The nanobody in this run covered a patch of a DUF1330 domain-containing protein from Rhodobacterales where a helix lies alongside a β-sheet. The patch offered nonpolar side chains between helix and strands, strand backbone available for hydrogen bonding, and a neighbouring loop with an accessible proline.

Target sequence: MKKETKMSVLVFALTTPNPNDIEALNIYIGTTKPLLEEVGAEIIQGFEISQTIVGEALPDVVTIVRYPDRAAVDRVFESTEYHALRSIRERAFLKYQIGLVLEQPSQTELNSQPPA

Starting nanobody: DVQLVESGGGLVQAGGSLRLSCAASGFIFSIAYMYWGRQAPGKGREWVSFISSKDGSTAYASSVKGRFTISRDNAKNTLYLQMNNLKPEDTALYYCAKLSMRTIYDPEFSWGQGTQVTVSS

This is the structural model for those sequences.
């Protein structure tokens, strides 16, 4: 079919919610979740951090989102809707870090490599 | 499997004091974000107080600040709310709550059944 193989992109969100402003968190979710859906991003994993064993205290919640490509990441984080969230985001989270993971071949590309 | 059981409510005269307890089980209490909330008759539920698992920091609604003190005893898996200088407007069903999040998109509060506080003037 005409679908081209592209490298999906994983994005890590490292966050600690502001326990005193759950309303802001709900606004953040209500705005960003549709942005993820529009670009085909999927939330694939998450966990609460129970304890930092070594190093500086980790944020409380890890969320892993798969985007179809880097352009999809840019469409979300450079969108007017995301930019307008700055004050909401500052209220909703005590810690807020978003990072990209080094690009990996898709599982289809890995499985399609010929054996000898 | 989270269980939160509040106790310590009752009838008290204005200016009096009460200490609420919340017995917790079914989760690791020492790392949990814990809250007190309340619901007055005919009103929505409002947040009263919060205590952090990480640094023990606390926060209070402006209506109770200086009168109420949240604390926790991790050895007993118990959350407390010390309520001083009670006013008739403090009359409400008081709940303890725990916030859980598997991702930032899945906030979920677990609530107890509540304990009634009635302040007469």
């Amino acid at each position: 079919m005409k679908k081209e193989t592209k490298m999906s992109v994983l994005v890590f969100a490292l966050t600690t919610p502001n326990p005193n402003d759950i309303e802001a968190l709900n606004i953040y979710i209500g705005t960003t979740k549709p942005l993820l859906e529009e670009v085909g991003a999927e939330i694939i994993q998450g966990f609460e951090i129970s304890q930092t064993i070594v190093g500086e205290a980790l944020p409380d919640v890890v969320t892993i989102v798969r985007y179809p490509d880097r352009a999809a990441v840019d469409r979300v984080f450079e969108s007017t809707e995301y930019h307008a969230l700055r004050s909401i985001r500052e209220r909703a989270f005590l810690k807020y870090q978003i990072g990209l993971v080094l690009e990996q071949p898709s599982q289809t590309e890995l499985n399609s490599q010929p054996p000898a | 499997d989270v269980q939160l059981v509040e106790s310590g409510g009752g009838l008290v005269q204005a200016g009096g004091s009460l200490r609420l307890s919340c017995a917790a089980s079914g989760f690791i209490f020492s790392i949990a974000y814990m809250y007190w909330g309340r619901q007055a008759p005919g009103k929505g539920r409002e947040w009263v107080s919060f205590i952090s698992s990480k640094d023990g920091s606390t926060a209070y609604a402006s209506s109770v600040k200086g009168r109420f003190t949240i604390s926790r005893d991790n050895a007993k898996n118990t959350l407390y709310l010390q309520m001083n200088n009670l006013k008739p407007e403090d009359t409400a069903l008081y709940y303890c709550a725990k916030l859980s999040m598997r991702t930032i998109y899945d906030p979920e509060f677990s609530w107890g059944q509540g304990t009634q506080v009635t302040v007469s003037s």

Residues are numbered sequentially along each chain, not by an antibody scheme. All structures were predictions, and every effect on binding was computed from them rather than measured.

At the start, CDR3 made most of the contacts. Its M101, R102 and I104 hydrogen-bonded through their backbones to the target's strands, while its Y105 and P107 lay against the helix. From CDR1 and CDR2, Y35 and F50 met target P19, and Y33 and K54 engaged target D60.

## Mutant 1: R102G

Binder R102, in CDR3, made a backbone-to-backbone hydrogen bond with target F47. Replacing it with glycine was predicted to be harmless but no help, and the starting design remained the running best. Glycine kept the bond, which needs no side chain and probably explains the tolerance, although binder M101 lost its contact with target L25.

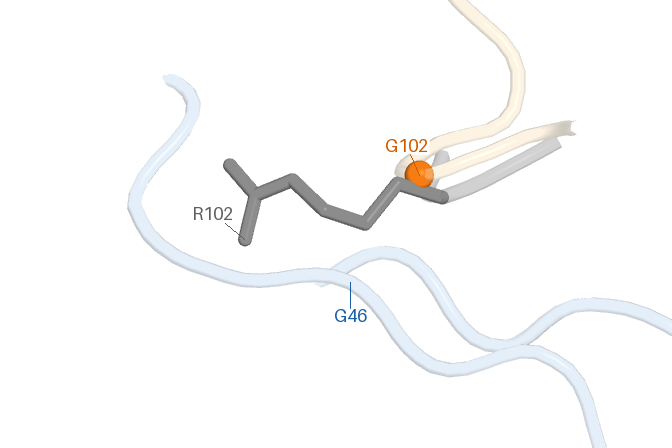
R102G beside target G46, with the old side chain in gray, the new residue in orange and the target in blue. The close-ups each come from a single predicted structure, whose polar contacts are dashed; some don't hold up in repeat predictions, and the text doesn't count them.

## Mutant 2: A59N+S100N

Binder A59 in CDR2 only grazed target N20, as S100 in CDR3 did target E48. With asparagine at both positions, predicted binding was about the same, and neither edit was kept. Binder N59 rested against target N20, while N100 found no lasting partner. Both positions appeared peripheral.

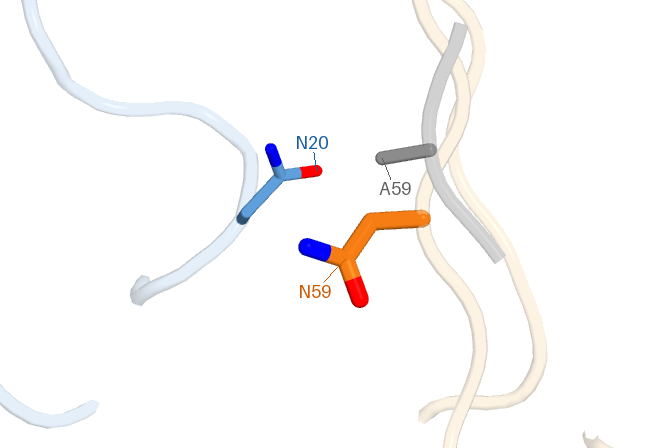
The A59N edit next to target N20.

## Mutant 3: I104P

Binder I104 sat among target T15, Y28, V61, T63 and F93, with its backbone hydrogen-bonded to T63. The proline mutant was predicted to bind worse and was dropped. It could not be placed reliably on the target, so there were no new contacts to read. Proline lacks an amide hydrogen and restricts the backbone, either of which could have upset this part of CDR3.

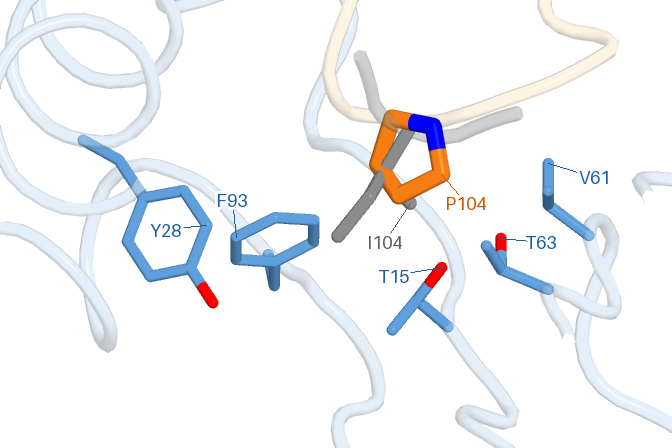
I104P among target T15, Y28, V61, T63 and F93.

## Mutant 4: I104M

The same isoleucine, lodged between the target's sheet and the helical Y28, was changed to methionine. Predicted binding was stronger, and this became the running best. M104 retained target T15, Y28, T63 and F93 and the backbone bond to T63, though it left V61, and binder R102 lost its bond to target F47. A flexible, unbranched chain may have fitted the pocket more comfortably, but the contacts alone did not explain the gain.

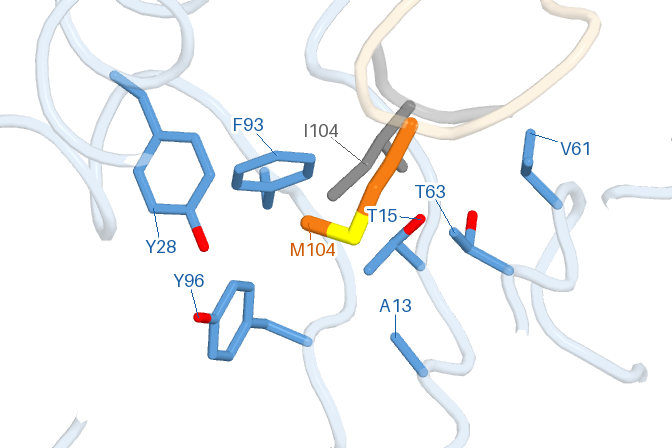
I104M surrounded by target A13, T15, Y28, V61, T63, F93 and Y96.

## Mutant 5: Y105I

Binder Y105 bridged K33 and L36 on the target's helix and I43 and T63 on its sheet. Isoleucine here was predicted to be very harmful, so the tyrosine stayed. No dependable binding geometry emerged. A shorter, branched side chain probably could not span the gap that the flat ring had covered.

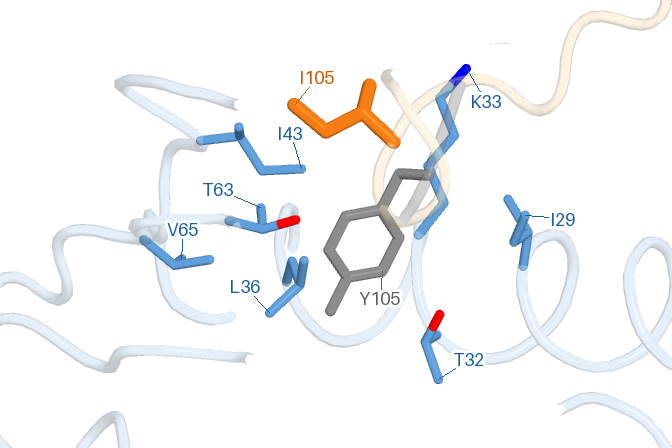
Y105I with target residues including K33, L36, I43 and T63.

## Mutant 6: I31V+P107L

Binder I31 in CDR1 touched target S50, and P107 in CDR3 lay on the target's helix at L25 and I29. The double mutant was predicted to bind better, and both edits joined I104M in the running best. V31 now only brushed target S50, while L107 held both helix contacts. Leucine may have covered that nonpolar face better or relaxed the loop, but neither edit was tried alone, so the credit belonged to the pair.

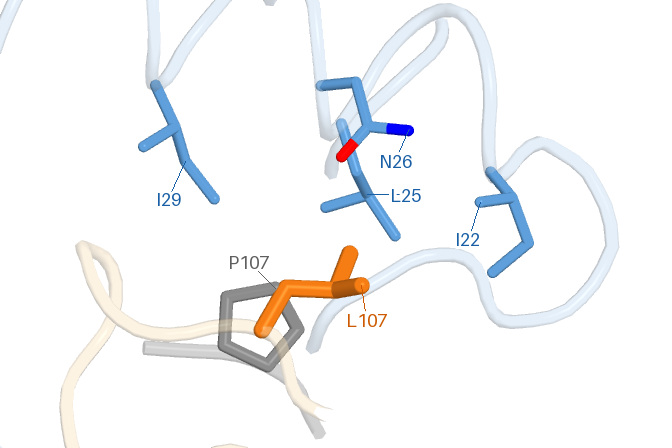
P107L against target I22, L25, N26 and I29.

## Mutant 7: M104S+Y105P

These edits changed adjacent CDR3 residues: M104, in the pocket around target Y28 and F93, and Y105, between the target's helix and sheet. Predicted binding was much weaker, and the pair was discarded. The complex had no well-defined arrangement. Removing two large side chains while constraining the backbone probably undid the core of the interface, though the effects could not be separated.

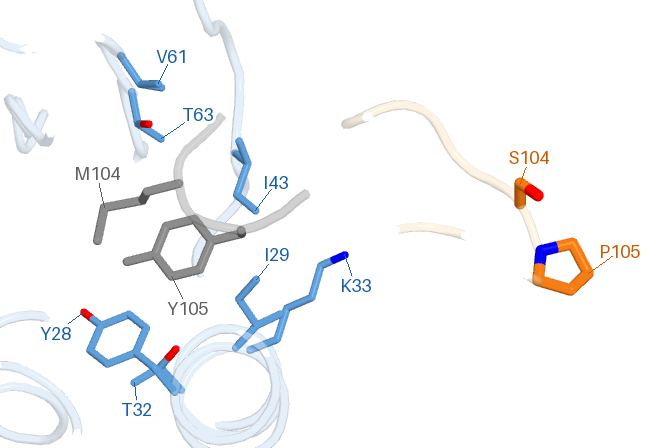
M104S+Y105P laid onto the earlier design's pose, near target Y28, I29, T32, K33, I43, V61 and T63.

## Mutant 8: Y35T

In CDR1, Y35 leaned on target P19 and hydrogen-bonded to its backbone. The change to threonine was predicted to be harmful and was not carried forward. T35 made no persistent contact, and the salt bridge from binder K54 to target D60 also disappeared. Threonine has a hydroxyl too, but presumably held it too far from the target's loop.

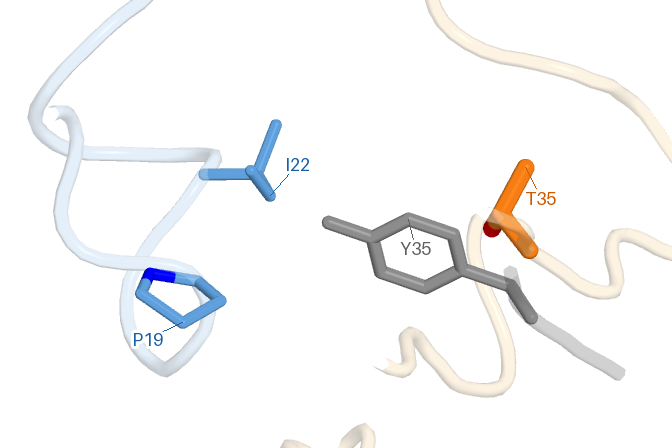
Y35T near target P19 and I22.

## Mutant 9: L99F+Y105F

Binder L99, early in CDR3, had no consistent partner, whereas Y105 touched target K33, L36, I43 and T63. Making both phenylalanine left predicted binding essentially unchanged, and the running best stood. F105 kept the tyrosine's contacts, suggesting that the ring mattered more than the hydroxyl. F99 reached target P17, I22 and L25, but binder L107 came off target I29, so gains and losses may have cancelled.

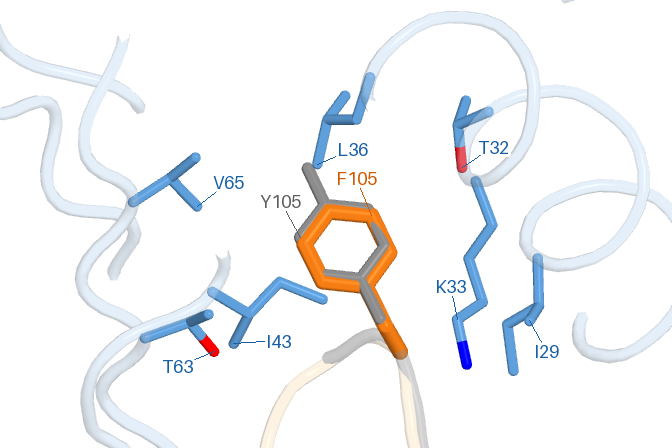
The Y105F edit among target I29, T32, K33, L36, I43, T63 and V65.

## Mutant 10: Y33T+T103A

Binder Y33 in CDR1 lay against target P19 and hydrogen-bonded to D60, and T103 in CDR3 rested on target I43 and T63. With both shortened, the nanobody was predicted to bind far worse, and neither edit was retained. Its position on the target became uncertain. Support was plausibly lost in both loops, but either edit could have caused most of the damage.

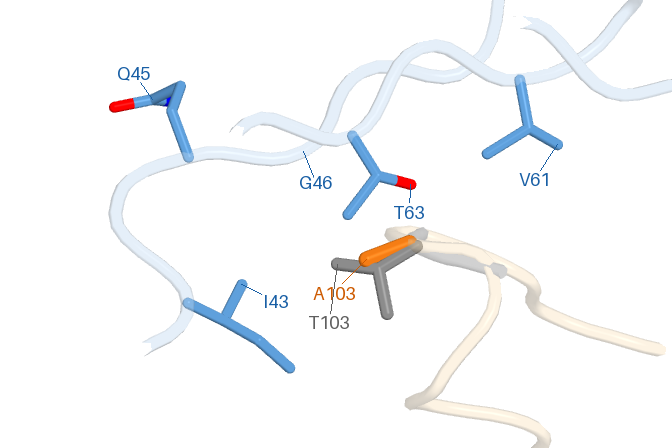
T103A beside target I43, Q45, G46, V61 and T63.

## Mutant 11: T103V

This edit exchanged the hydroxyl of binder T103, on target I43 and T63, for a methyl group. It was predicted to be strongly harmful, and threonine was retained. V103 touched the same residues, while binder M104 lost target F93. The hydroxyl may have helped shape the loop and seat its neighbour, although the contacts gave little explanation for so large an effect.

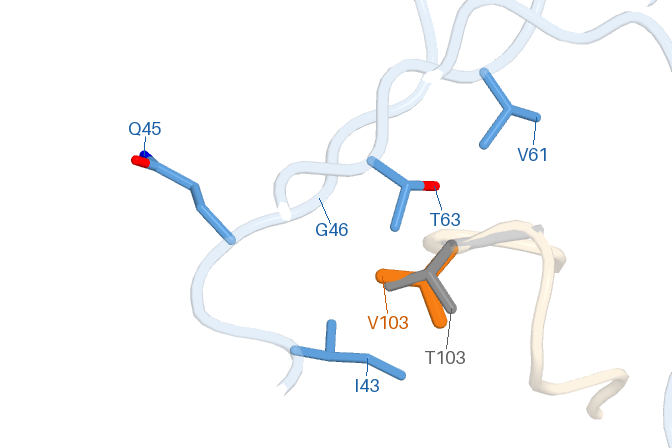
T103V with target I43, Q45, G46, V61 and T63.

## Mutant 12: M104P

Proline was put in place of binder M104, which contacted target T15, Y28, T63 and F93 and bonded to T63 through its backbone. Far weaker binding was predicted, leaving the running best unchanged. P104 still touched target T63 and F93, but the other contacts and the hydrogen bond were gone. Binder Y105 also left target T63, and binder D106 lost a salt bridge to target K33. As with I104P, the position seemed to need both side-chain reach and an ordinary backbone.

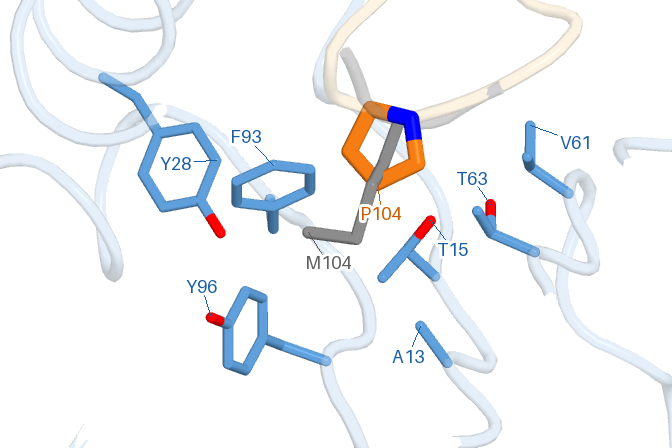
M104P among target A13, T15, Y28, V61, T63, F93 and Y96.

## Mutant 13: Y35L

Binder Y35, with its packing and hydrogen bond at target P19, was changed to leucine. This mutant was predicted to bind worse and was set aside. Like threonine, leucine made no stable contact with the target. Neither a small polar residue nor a medium nonpolar one had substituted, which suggested a need for tyrosine's length, perhaps with the hydroxyl at its tip.

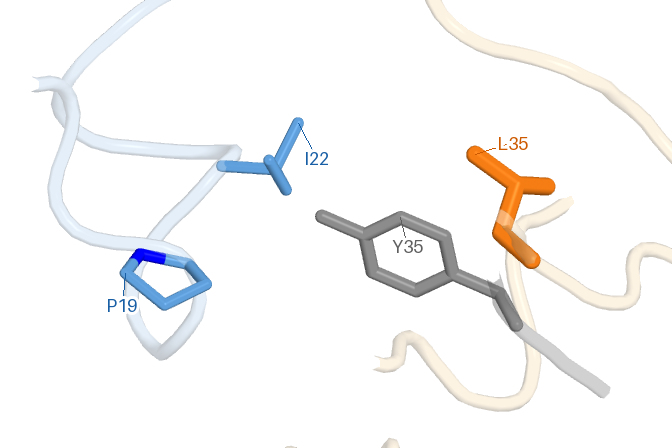
Y35L next to target P19 and I22.

## Mutant 14: L99M

Binder L99, still without a steady partner on the target, became methionine. The edit was predicted to be very helpful and entered the running best alongside I31V, I104M and P107L. M99 packed against target P19, although binder L107 lost target I29. The slender chain probably filled out the cluster of binder Y33, Y35 and F50 around that proline, which phenylalanine at position 99 had not engaged.

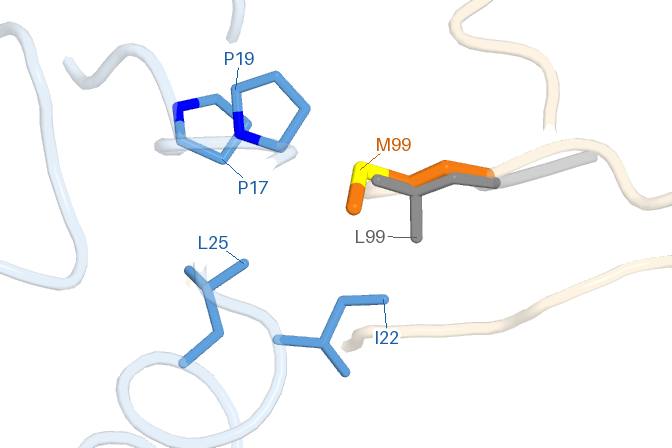
L99M facing target P17, P19, I22 and L25.

## Mutant 15: R102I+F109V

In the running best, binder R102 again had its backbone bond to target F47, and F109, late in CDR3, lay on target I22. Together the edits made predicted binding much weaker, and they were rejected. I102 lost the bond and only skimmed target G46, F47, E48, V61 and V62, while V109 had no regular contact. Binder Y33 gained target P17, but binder L107 lost target L25. Branching at 102 may have disturbed the strand pairing, or the smaller residue at 109 may have loosened the hold on the helix.

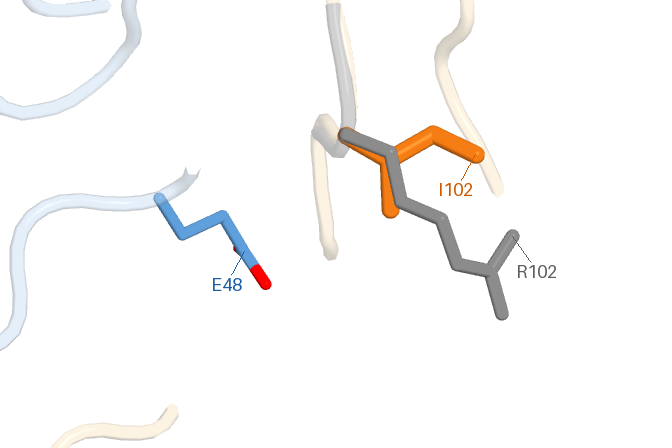
The R102I edit near target E48.

## Mutant 16: L107V

Binder L107, resting on target L25, was shortened to valine. The mutant was predicted to bind worse, so leucine stayed. V107 touched target I29 instead, and binder M101 also lost target L25. Leucine's extra reach may have helped CDR3 close around that part of the helix.

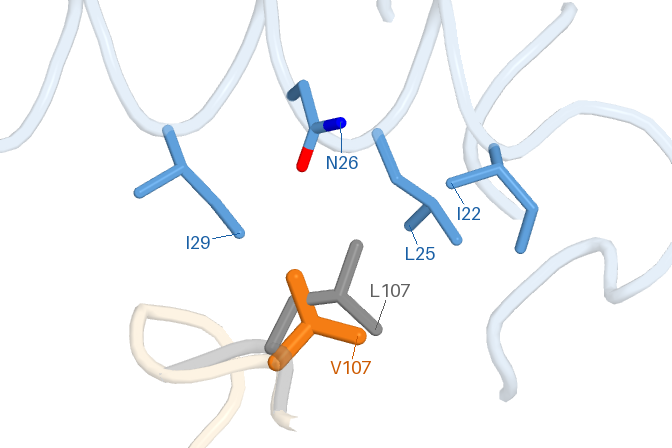
L107V alongside target I22, L25, N26 and I29.

## Mutant 17: M99I

Isoleucine replaced binder M99, which had been against target P19. This was predicted to be very harmful, and methionine was kept. I99 made only glancing contact with target I22. Binder Y33 lost target P19 and binder M101 lost target L25, despite a new hydrogen bond from binder K54 to the backbone of target I49. Since leucine had also missed P19, the shape of the side chain seemed to count for more than its hydrophobicity.

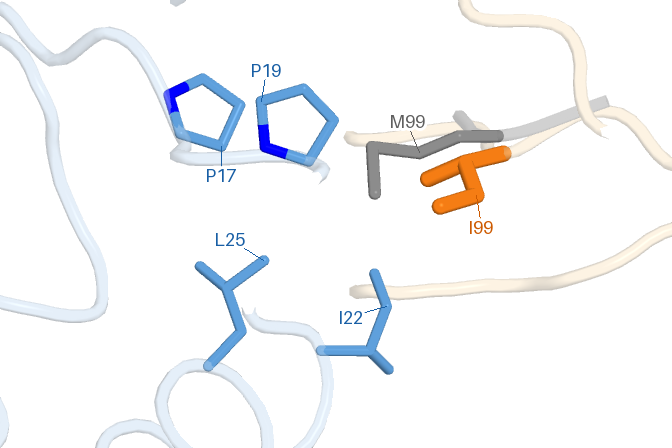
M99I with target P17, P19, I22 and L25.

## The resulting design

The best design overall was mutant 14, carrying I31V+L99M+I104M+P107L, and it was predicted to bind far better than the starting nanobody.

Final sequence: DVQLVESGGGLVQAGGSLRLSCAASGFIFSVAYMYWGRQAPGKGREWVSFISSKDGSTAYASSVKGRFTISRDNAKNTLYLQMNNLKPEDTALYYCAKMSMRTMYDLEFSWGQGTQVTVSS

Its interface was modelled with confidence. Binder M104 reached target Y96 as well as T15, Y28, T63 and F93, and binder Y33, Y35, F50 and M99 gathered around target P19. Binder Y35, F109 and the framework residue W47 covered target I22.

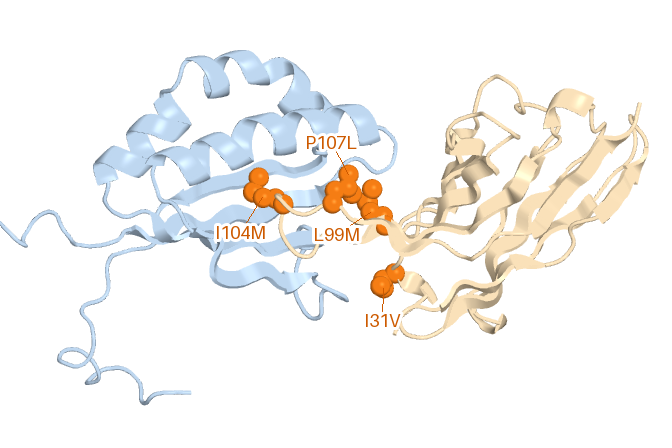
The whole final complex, with the target in pale blue, the binder in pale orange and side chains that differ from the start as orange spheres.

## What this target wants

The predictions favored a CDR3 that hydrogen-bonded through its backbone to target E48, F47 and T63 while filling the space between sheet and helix. On the binder, that meant threonine rather than valine at 103, a flexible nonpolar chain at 104, where methionine surpassed isoleucine, and an aromatic ring at 105. Position 102 appeared to contribute mainly backbone, since it tolerated glycine.

Around target P19, they favored methionine at binder position 99 and tyrosine at 35. Along the target's helix, leucine at binder position 107 did better than valine. The best design also retained binder Y33 and F109, which were changed only in double mutants, and salt bridges from binder K54 and D106 to target D60 and K33 respectively, which were never tested directly.

The changes to avoid, by these predictions, were proline at binder position 104, shorter side chains at 35, and valine or isoleucine in the forms tried at 99, 103, 105 and 107. Stronger predicted binding seemed to come from nonpolar side chains with the right reach and shape, set on a backbone still free to pair with the target.